# A minibinder against a Sphingobacterium guanylyltransferase

The target was a probable molybdenum cofactor guanylyltransferase from Sphingobacterium: MIVSNDNRLPPLNGLVLIGGRSLRMGSPKEKMRWHGKEQVYYLADMLGNYCDEVYISCRAEQLDEIAGDEDIAPAYAWLSDRYTDIGPMGGILTAFEFRPDRAWLVVACDLPLIDSEALAYLIQHRDPQRIATAFKNPQDSLPEPLFAIWESSSLPILQQMQAQHKLSPRRALIQHQALSIEAPHVNTLVNVNTPAEADSVKAMINNND

The starting design was a 75-residue minibinder: MIRTFLVTLTFPEGREVKFRMVTDPDDPPGIAQLTPEGMPPDPRHFRFFLPFPVVRARQREEDERGFIWDLELID

In silico complex, binder last:
């Protein structure tokens, strides 16, 4: 007796975290364009090739600013973070509360060197028996929580951590033995926090064109 | 039953913004679909967890961030 079954992976959604900045704040720095468009839309488009639904995480106070972008806002789905001042964990928790039976591929906008190869590689190595699948950052050997597939089993863990005021998703990955894999390129997980880092990354992207 | 509200959201500094809000029983509990006043409705695009239950046709709530929500059922 073998019922024909392909053990299907739980459905996979995408979540883009924008780091709490408005898409139209009026400061030049929050509108970083790495690949011919704003990073948030580049990531959302790329996730759409792999995920069933893709949402951009935003705050409630950004709704009028996002809606003012009449050419762009209708093309994307938005999910307001229901939490105040708990960092990226709030976006992840909100995503699971919205769709608890989905896995969520979470990507932060401050990782400008993410590409389709890295996404495909992460998805290929997805292990739904772990709380998450994440790349190991070669610089510190720690898993990157904001380029990772979070499985539904992580939700009660993240809820317990939030109730205890432990707001580090990276700590969840470490303490609950998420699957940690090597990225296909050493620069995949470079993030940008300073103008000097932004200049260095722009040179890398321009050299690859 | 789908319900439509006019919402006036008052920011802590006093600025007001108006939205059309739709509640749809097919969404998860607590989710509302918000459209800024003056935009065409597009309920598929904006999802928001309300910080309070909607239990009356006319309702005023202050949330933990200091925003004031004034709801009025309009259908």
């Amino acid at each position: 007796m073998i019922v024909s079954n392909d053990n299907r992976l739980p459905p996979l959604n995408g979540l883009v975290l924008i780091g709490g900045r408005s898409l139209r704040m009026g400061s030049p720095k929050e509108k970083m364009r790495w690949h011919g468009k704003e990073q948030v839309y580049y990531l959302a488009d790329m996730l759409g090739n792999y995920c069933d639904e893709v949402y951009i995480s935003c705050r409630a106070e950004q709704l009028d600013e996002i809606a003012g972008d009449e050419d762009i806002a209708p093309a994307y789905a938005w999910l307001s973070d229901r939490y105040t001042d708990i960092g990226p964990m709030g976006g992840i928790l909100t995503a699971f509360e919205f769709r608890p039976d989905r896995a969520w591929l979470v990507v932060a906008c401050d990782l400008p060197l993410i590409d389709s190869e890295a996404l495909a590689y992460l998805i290929q190595h997805r292990d739904p028996q772990r709380i998450a699948t994440a790349f190991k950052n070669p610089q510190d050997s720690l898993p990157e929580p904001l380029f990772a597939i979070w499985e539904s089993s992580s939700l009660p863990i993240l809820q317990q951590m939030q109730a205890q005021h432990k707001l580090s998703p990276r700590r969840a990955l470490i303490q609950h033995q998420a699957l940690s894999i090597e990225a296909p390129h050493v620069n995949t997980l470079v993030n940008v926090n300073t103008p000097a880092e932004a200049d260095s990354v722009k040179a890398m992207i321009n050299n690859n064109d | 039953m789908i319900r439509t509200f006019l919402v006036t959201l008052t920011f802590p500094e006093g600025r007001e913004v108006k939205f059309r809000m739709v509640t749809d029983p097919d969404d998860p509990p607590g989710i509302a679909q918000l459209t800024p006043e003056g935009m065409p409705p597009d309920p598929r695009h904006f999802r928001f967890f309300l910080p309070f239950p909607v239990v009356r046709a006319r309702q005023r709530e202050e949330d933990e961030r200091g925003f004031i929500w004034d709801l009025e059922l309009i259908d």

The site comprised a target strand around W78 and two flanking helices, one carrying L63, D64 and A67, the other T94, E97 and F98. The binder's fourth strand, including H45 through F49, paired with the target strand and extended side chains toward both helices.

All structures and binding outcomes here were computed, not measured. Each trial made replacements in the best design so far, called the incumbent.

## The paired strand and the loop before it

Trial 1 made P43G/R47I. Binder loop residue P43 had no steady contact, while R47 formed backbone hydrogen bonds with target W78 and S80 and lay against F98. The predicted verdict was strongly favorable, and the variant became the incumbent. I47 kept those contacts and added target Y55 and L79, G43 grazed target P74, and binder D27 gained a salt bridge to target R99. Isoleucine probably suited this hydrophobic patch better than arginine, although neither replacement was tested alone.

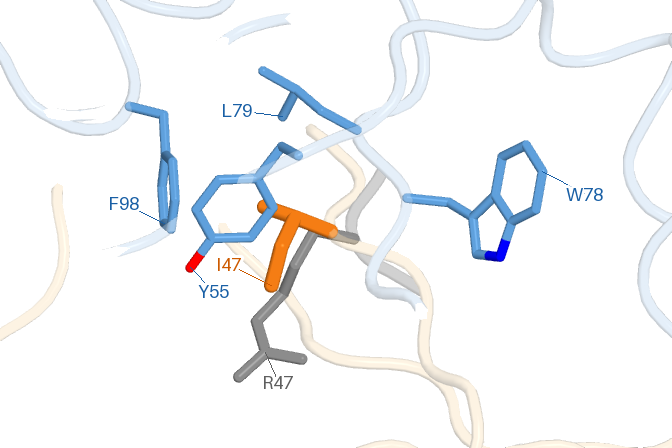
R47I beside target Y55, W78, L79 and F98, with the old side chain gray, the new one orange and target residues blue. Here and below, any dashes link polar atoms that lie close in one sampled model; the text follows the consensus of the predictions, so the two can differ.

Trial 2 made R44L/H45R. Binder R44 hydrogen-bonded to the target backbone at I66, A67, D69, I72 and P74, while H45 touched target A77 and paired with W78. The prediction showed essentially no change, so the incumbent stayed. L44 rested against target I66, A67, A73, P74 and W78, but R45 only skimmed the target strand. Nonpolar packing may have offset the lost hydrogen bonds.

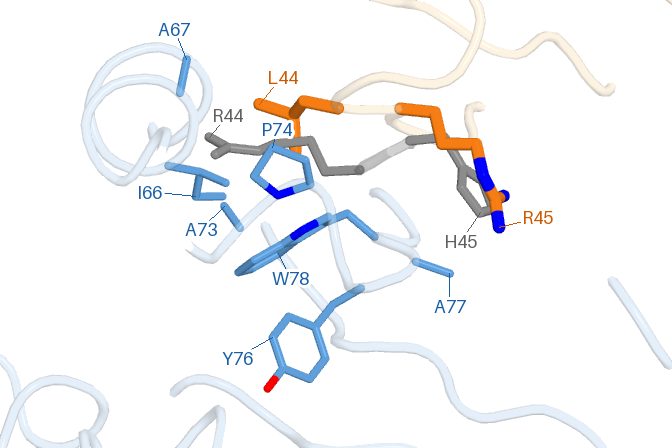
R44L/H45R beside target I66, A67, P74 and W78.

Trial 3 replaced the same backbone-bonding pair with R44S/H45R. This left predicted binding about unaltered, and the incumbent remained. S44 bonded to the backbone of target Y76, while R45 paired with target Y76 and W78 and touched A77. The hydrogen bonds of R44 thus seemed replaceable, at least alongside H45R.

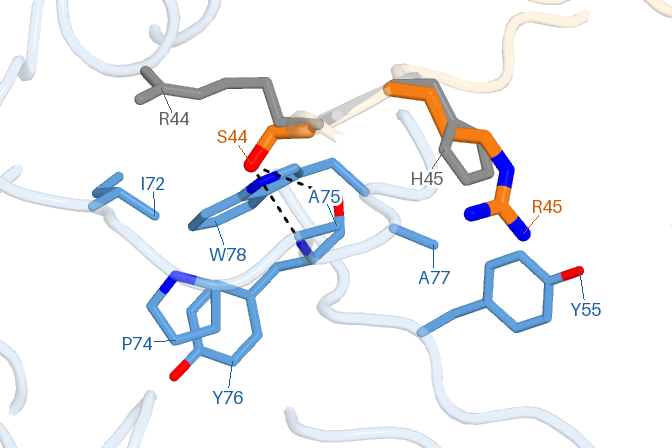
R44S/H45R beside target P74, Y76, A77 and W78.

## The L63–D64 surface and the surrounding loops

Trial 4 made F11D/H45S. F11, on the binder's first strand, covered target L63 and D64, and H45 lay against target A77. The variant was predicted to associate far less readily than the incumbent. D11 put a negative charge near target D64, which lost its salt bridge to binder R15, while S45 kept only the backbone pairing. Charge repulsion was a likely contributor.

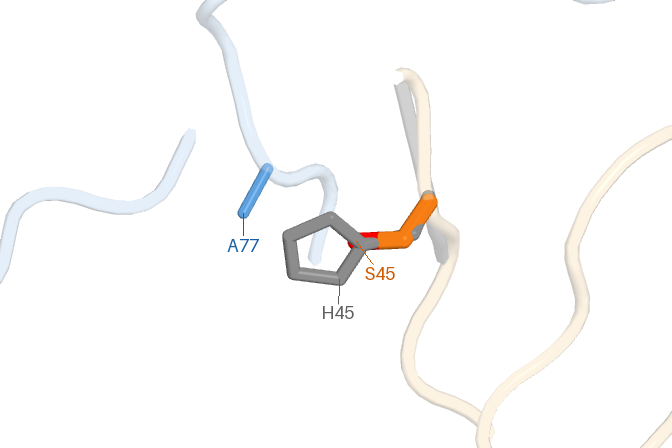
H45S beside target A77.

Trial 5, F11Q/R44H, changed the same phenylalanine and the arginine that held the target backbone. The computed verdict was unfavorable. Q11 touched target D64 but not L63. H44 met target I72, Y76 and W78, hydrogen-bonding to the last, but gave up arginine's backbone bonds. Either replacement could have been responsible.

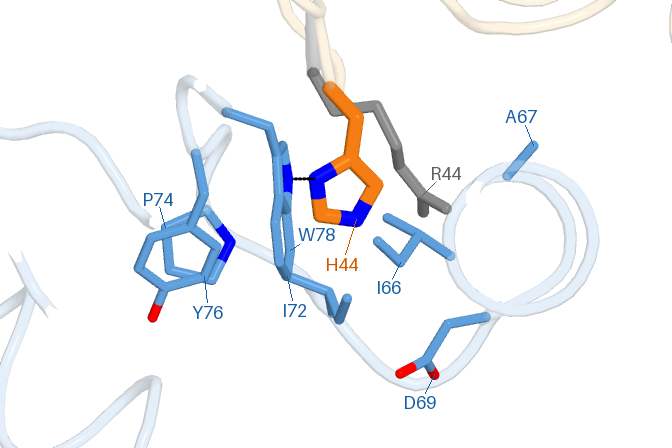
R44H beside target I72, P74, Y76 and W78.

Trial 6 made L9E/D42F. Binder L9, on the first strand, brushed target L63, and loop residue D42 brushed target A75. The prediction was a large regression. Neither new residue made steady contact, and binder F11 lost its packing on target L63 and D64. A charge at position 9 may have disturbed the neighboring hydrophobic surface.

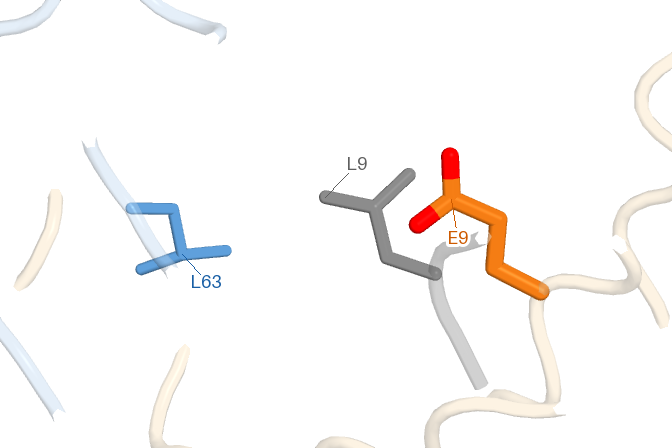
L9E beside target L63.

Trial 7, F11Y/H45W, enlarged the binder rings lying over target L63 and D64 and over A77, respectively. It produced much weaker predicted binding. The complex could not be modelled reliably, so crowding was only a possible explanation.

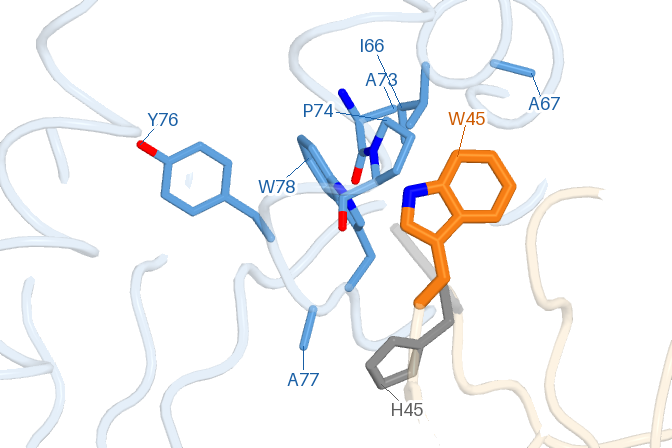
H45W beside target P74, Y76, A77 and W78.

Trial 8 made D27P/H45R. Binder loop residue D27 formed the salt bridge to target R99, and H45 paired with target W78. The variant was expected to associate far less readily, and its placement was uncertain. H45R had been tolerated when R44 was also replaced, so the proline or the newly adjacent arginines may have been at fault.

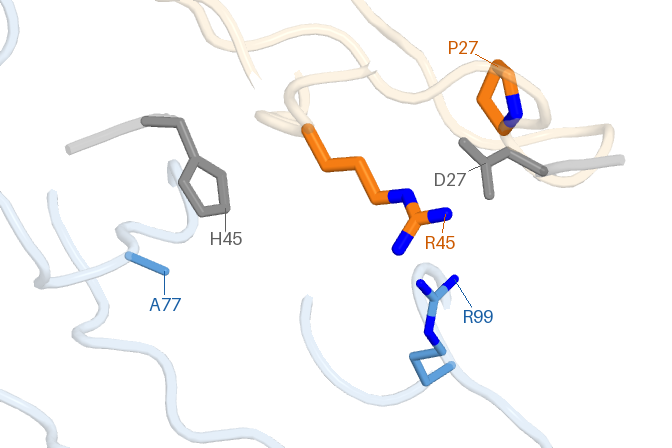
D27P/H45R laid onto the earlier design's pose, beside target A77 and R99.

Trial 9 made F11N/R65H. Binder F11 still covered target L63 and D64, while loop residue R65 only grazed target A60 and E61. The predicted verdict was favorable, and both replacements entered the incumbent. N11 hydrogen-bonded to target D64, and H65 settled against target E61. Binder L9 and W69 now met target L63, and binder F67 shifted from target A60 to D64. A short, neutral amide plausibly complemented D64 where aspartate repelled it and the longer glutamine made no bond, though R65H may have shared the credit.

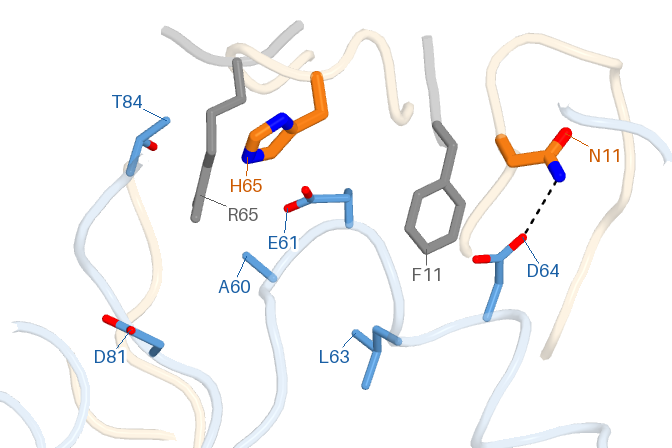
F11N/R65H beside target A60, E61, L63 and D64.

## The hydrophobic patches flanking the strand

Trial 10 made R44E/F46Y. Binder R44 bonded to the target backbone, and F46 sat among target L63, I66, A67 and W78. The computed result was a large regression, with no dependable binding arrangement. Glutamate's side chain could not supply arginine's hydrogen bond donors, and tyrosine brought a hydroxyl to a nonpolar pocket, so either might have hurt.

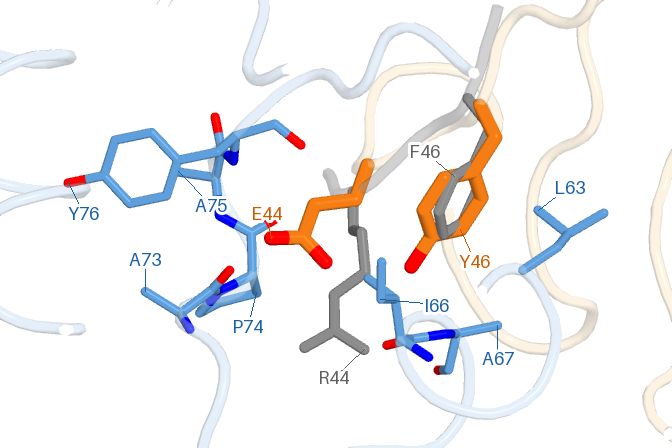
R44E/F46Y laid onto the earlier design's pose, beside target L63, I66, A67 and P74.

Trial 11 made E13L/F49Y. Binder loop residue E13 had no steady partner, whereas F49 nestled against target R82, T94, E97 and F98. The pair produced much weaker predicted binding. L13 also lacked a partner. Y49 still touched target R82 and T94 but exchanged packing on E97 and F98 for hydrogen bonds to their backbone, possibly a poor trade.

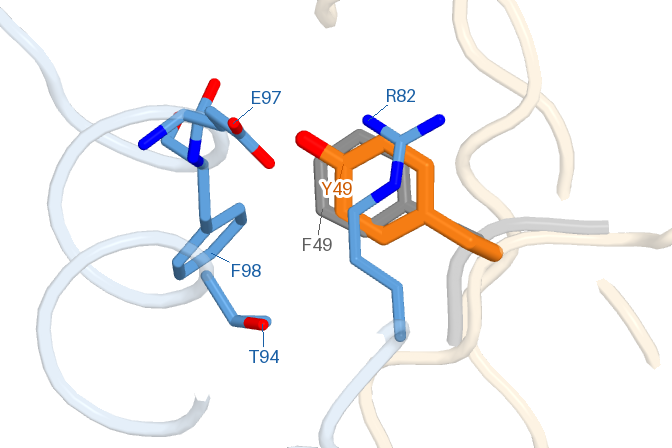
F49Y beside target R82, T94, E97 and F98.

Trial 12 made N11S/F19V. Binder N11 bonded to target D64, and F19, on the second strand, covered target L63 and A67. The variant was predicted to associate far less readily. S11 scarcely reached target D64, V19 made no steady contact, and binder W69 lost target L63. Both new side chains were probably too short.

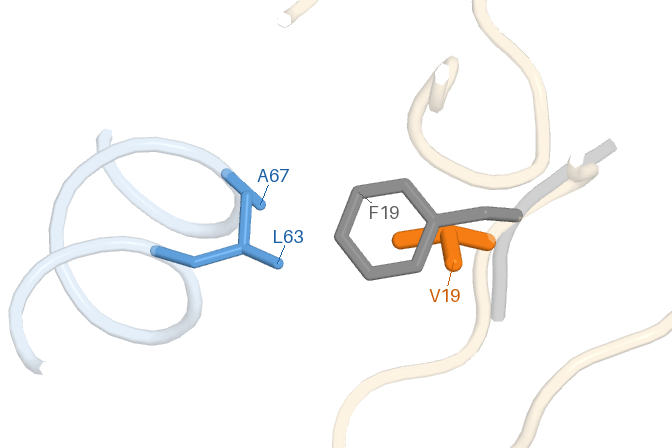
F19V beside target L63 and A67.

Trial 13, F46S/F49I, removed the binder's rings from the target pockets beside W78 and F98. The computed verdict was strongly unfavorable. No trustworthy placement emerged, plausibly because the paired strand had lost hydrophobic support on both sides.

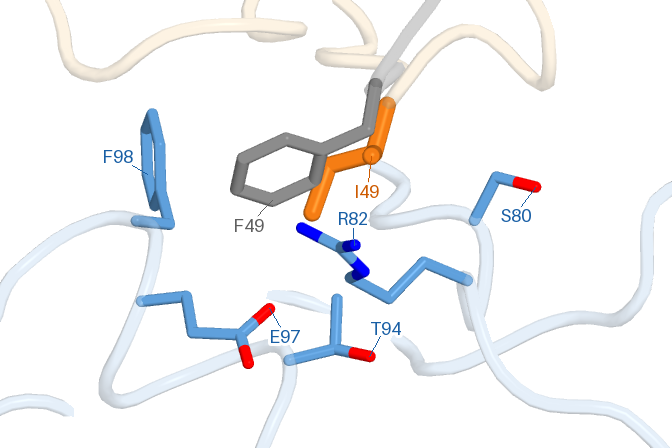
F49I beside target R82, T94, E97 and F98.

Trial 14 made P36I/F46Y. P36, on the binder's third strand, touched target A67, which also lined the pocket holding binder F46. The prediction was a large regression, with the binder's position unresolved. Suspicion fell on the tyrosine shared with trial 10, although it was never tested alone.

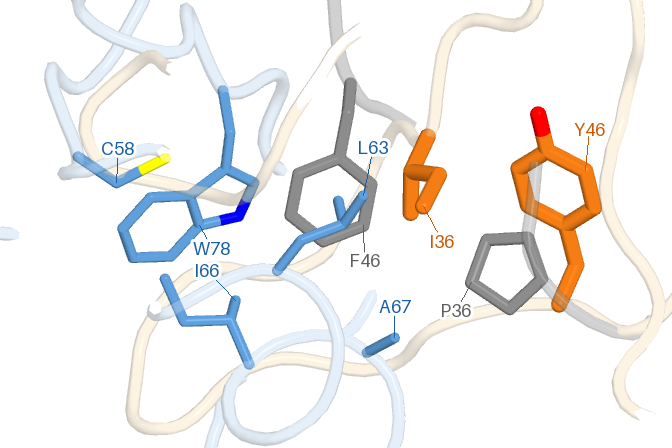
P36I/F46Y laid onto the earlier design's pose, beside target L63, I66, A67 and W78.

Trial 15 made I31L/F48V. Binder I31, on the third strand, touched target F98, and F48 spanned target A60, L63 and S80. The pair produced tighter predicted binding and was carried into the incumbent. L31 kept target F98, while V48 kept only target L63. Binder F19, D27 and P28 lost their respective interactions with target L63, R99 and F98. These contacts did not explain the gain.

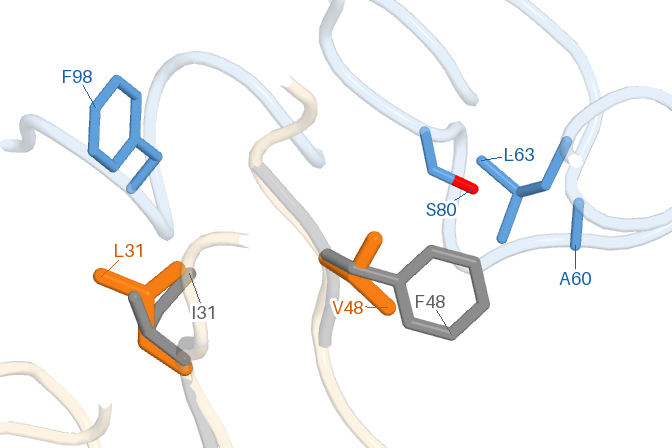
I31L/F48V beside target A60, L63, S80 and F98.

Trial 16 made P28H/F46L. Binder loop residue P28 now only skimmed target E97 and F98, while F46 filled its pocket beside target W78. The variant was expected to associate less readily than the incumbent. H28 grazed target R82 and E97, and L46 kept target L63, I66 and W78 but lost A67. Leucine may have underfilled the pocket, despite new contacts from binder V17 and V48 to target A67 and S80, respectively.

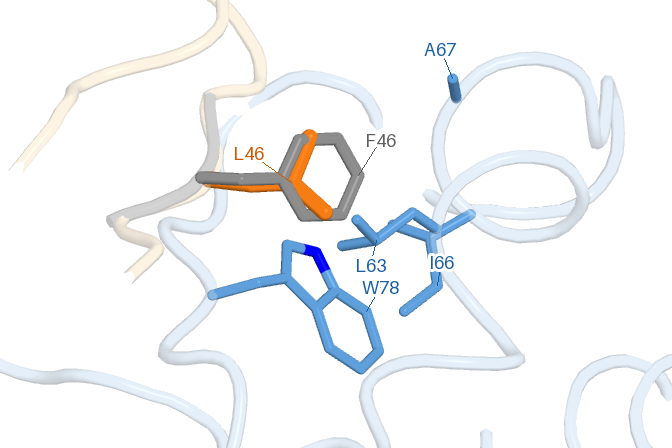
F46L beside target L63, I66, A67 and W78.

## The rim near P74

Trial 17 made Q33V/M39A. Binder Q33, on the third strand, had no steady contact, and loop residue M39 leaned on target P74. The predicted verdict was neutral, and the incumbent stayed. Neither new residue engaged the target, suggesting that the methionine contact contributed little.

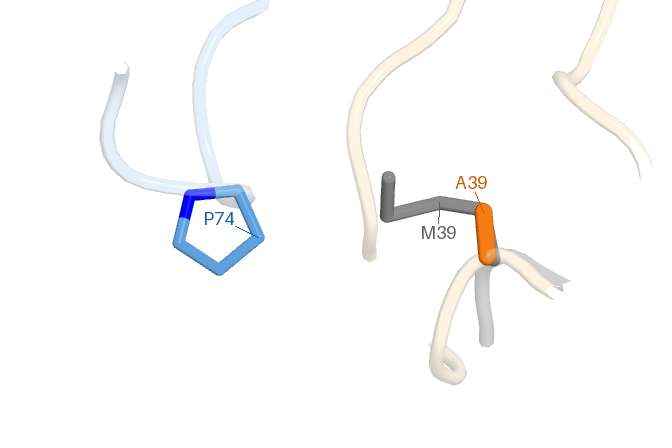
M39A beside target P74.

## The whole interface

The best design carried F11N/I31L/P43G/R47I/F48V/R65H, from trials 1, 9 and 15. Its interface was modelled with confidence, and its predicted binding was far better than that of the start.

Its sequence was: MIRTFLVTLTNPEGREVKFRMVTDPDDPPGLAQLTPEGMPPDGRHFIVFLPFPVVRARQREEDEHGFIWDLELID

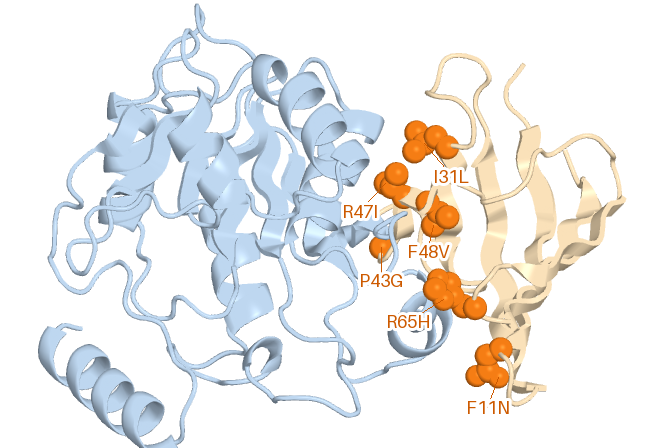
The final complex, with the target pale blue, the binder pale orange and side chains that differ from the start as orange spheres.

The predictions favored a binder strand paired with target W78 and S80 and flanked by hydrophobic side chains. Phenylalanine suited binder positions 46 and 49, and isoleucine at 47 reached target Y55, L79 and F98. Valine sufficed at 48 alongside leucine at 31. Around target L63 and A67, nonpolar binder residues L9, F19, P36 and W69 supplied the packing. Target D64 was best met by binder N11 and R15, with H65 against target E61.

Binder positions 33 and 39 tolerated the changes tried, as did 44 and 45 when replaced together. With the caution that replacements always came in pairs, the predictions disfavored acidic residues at binder positions 9, 11 and 44, tyrosine or smaller side chains at 46 and 49, valine at 19, proline at 27, and larger rings at 11 and 45.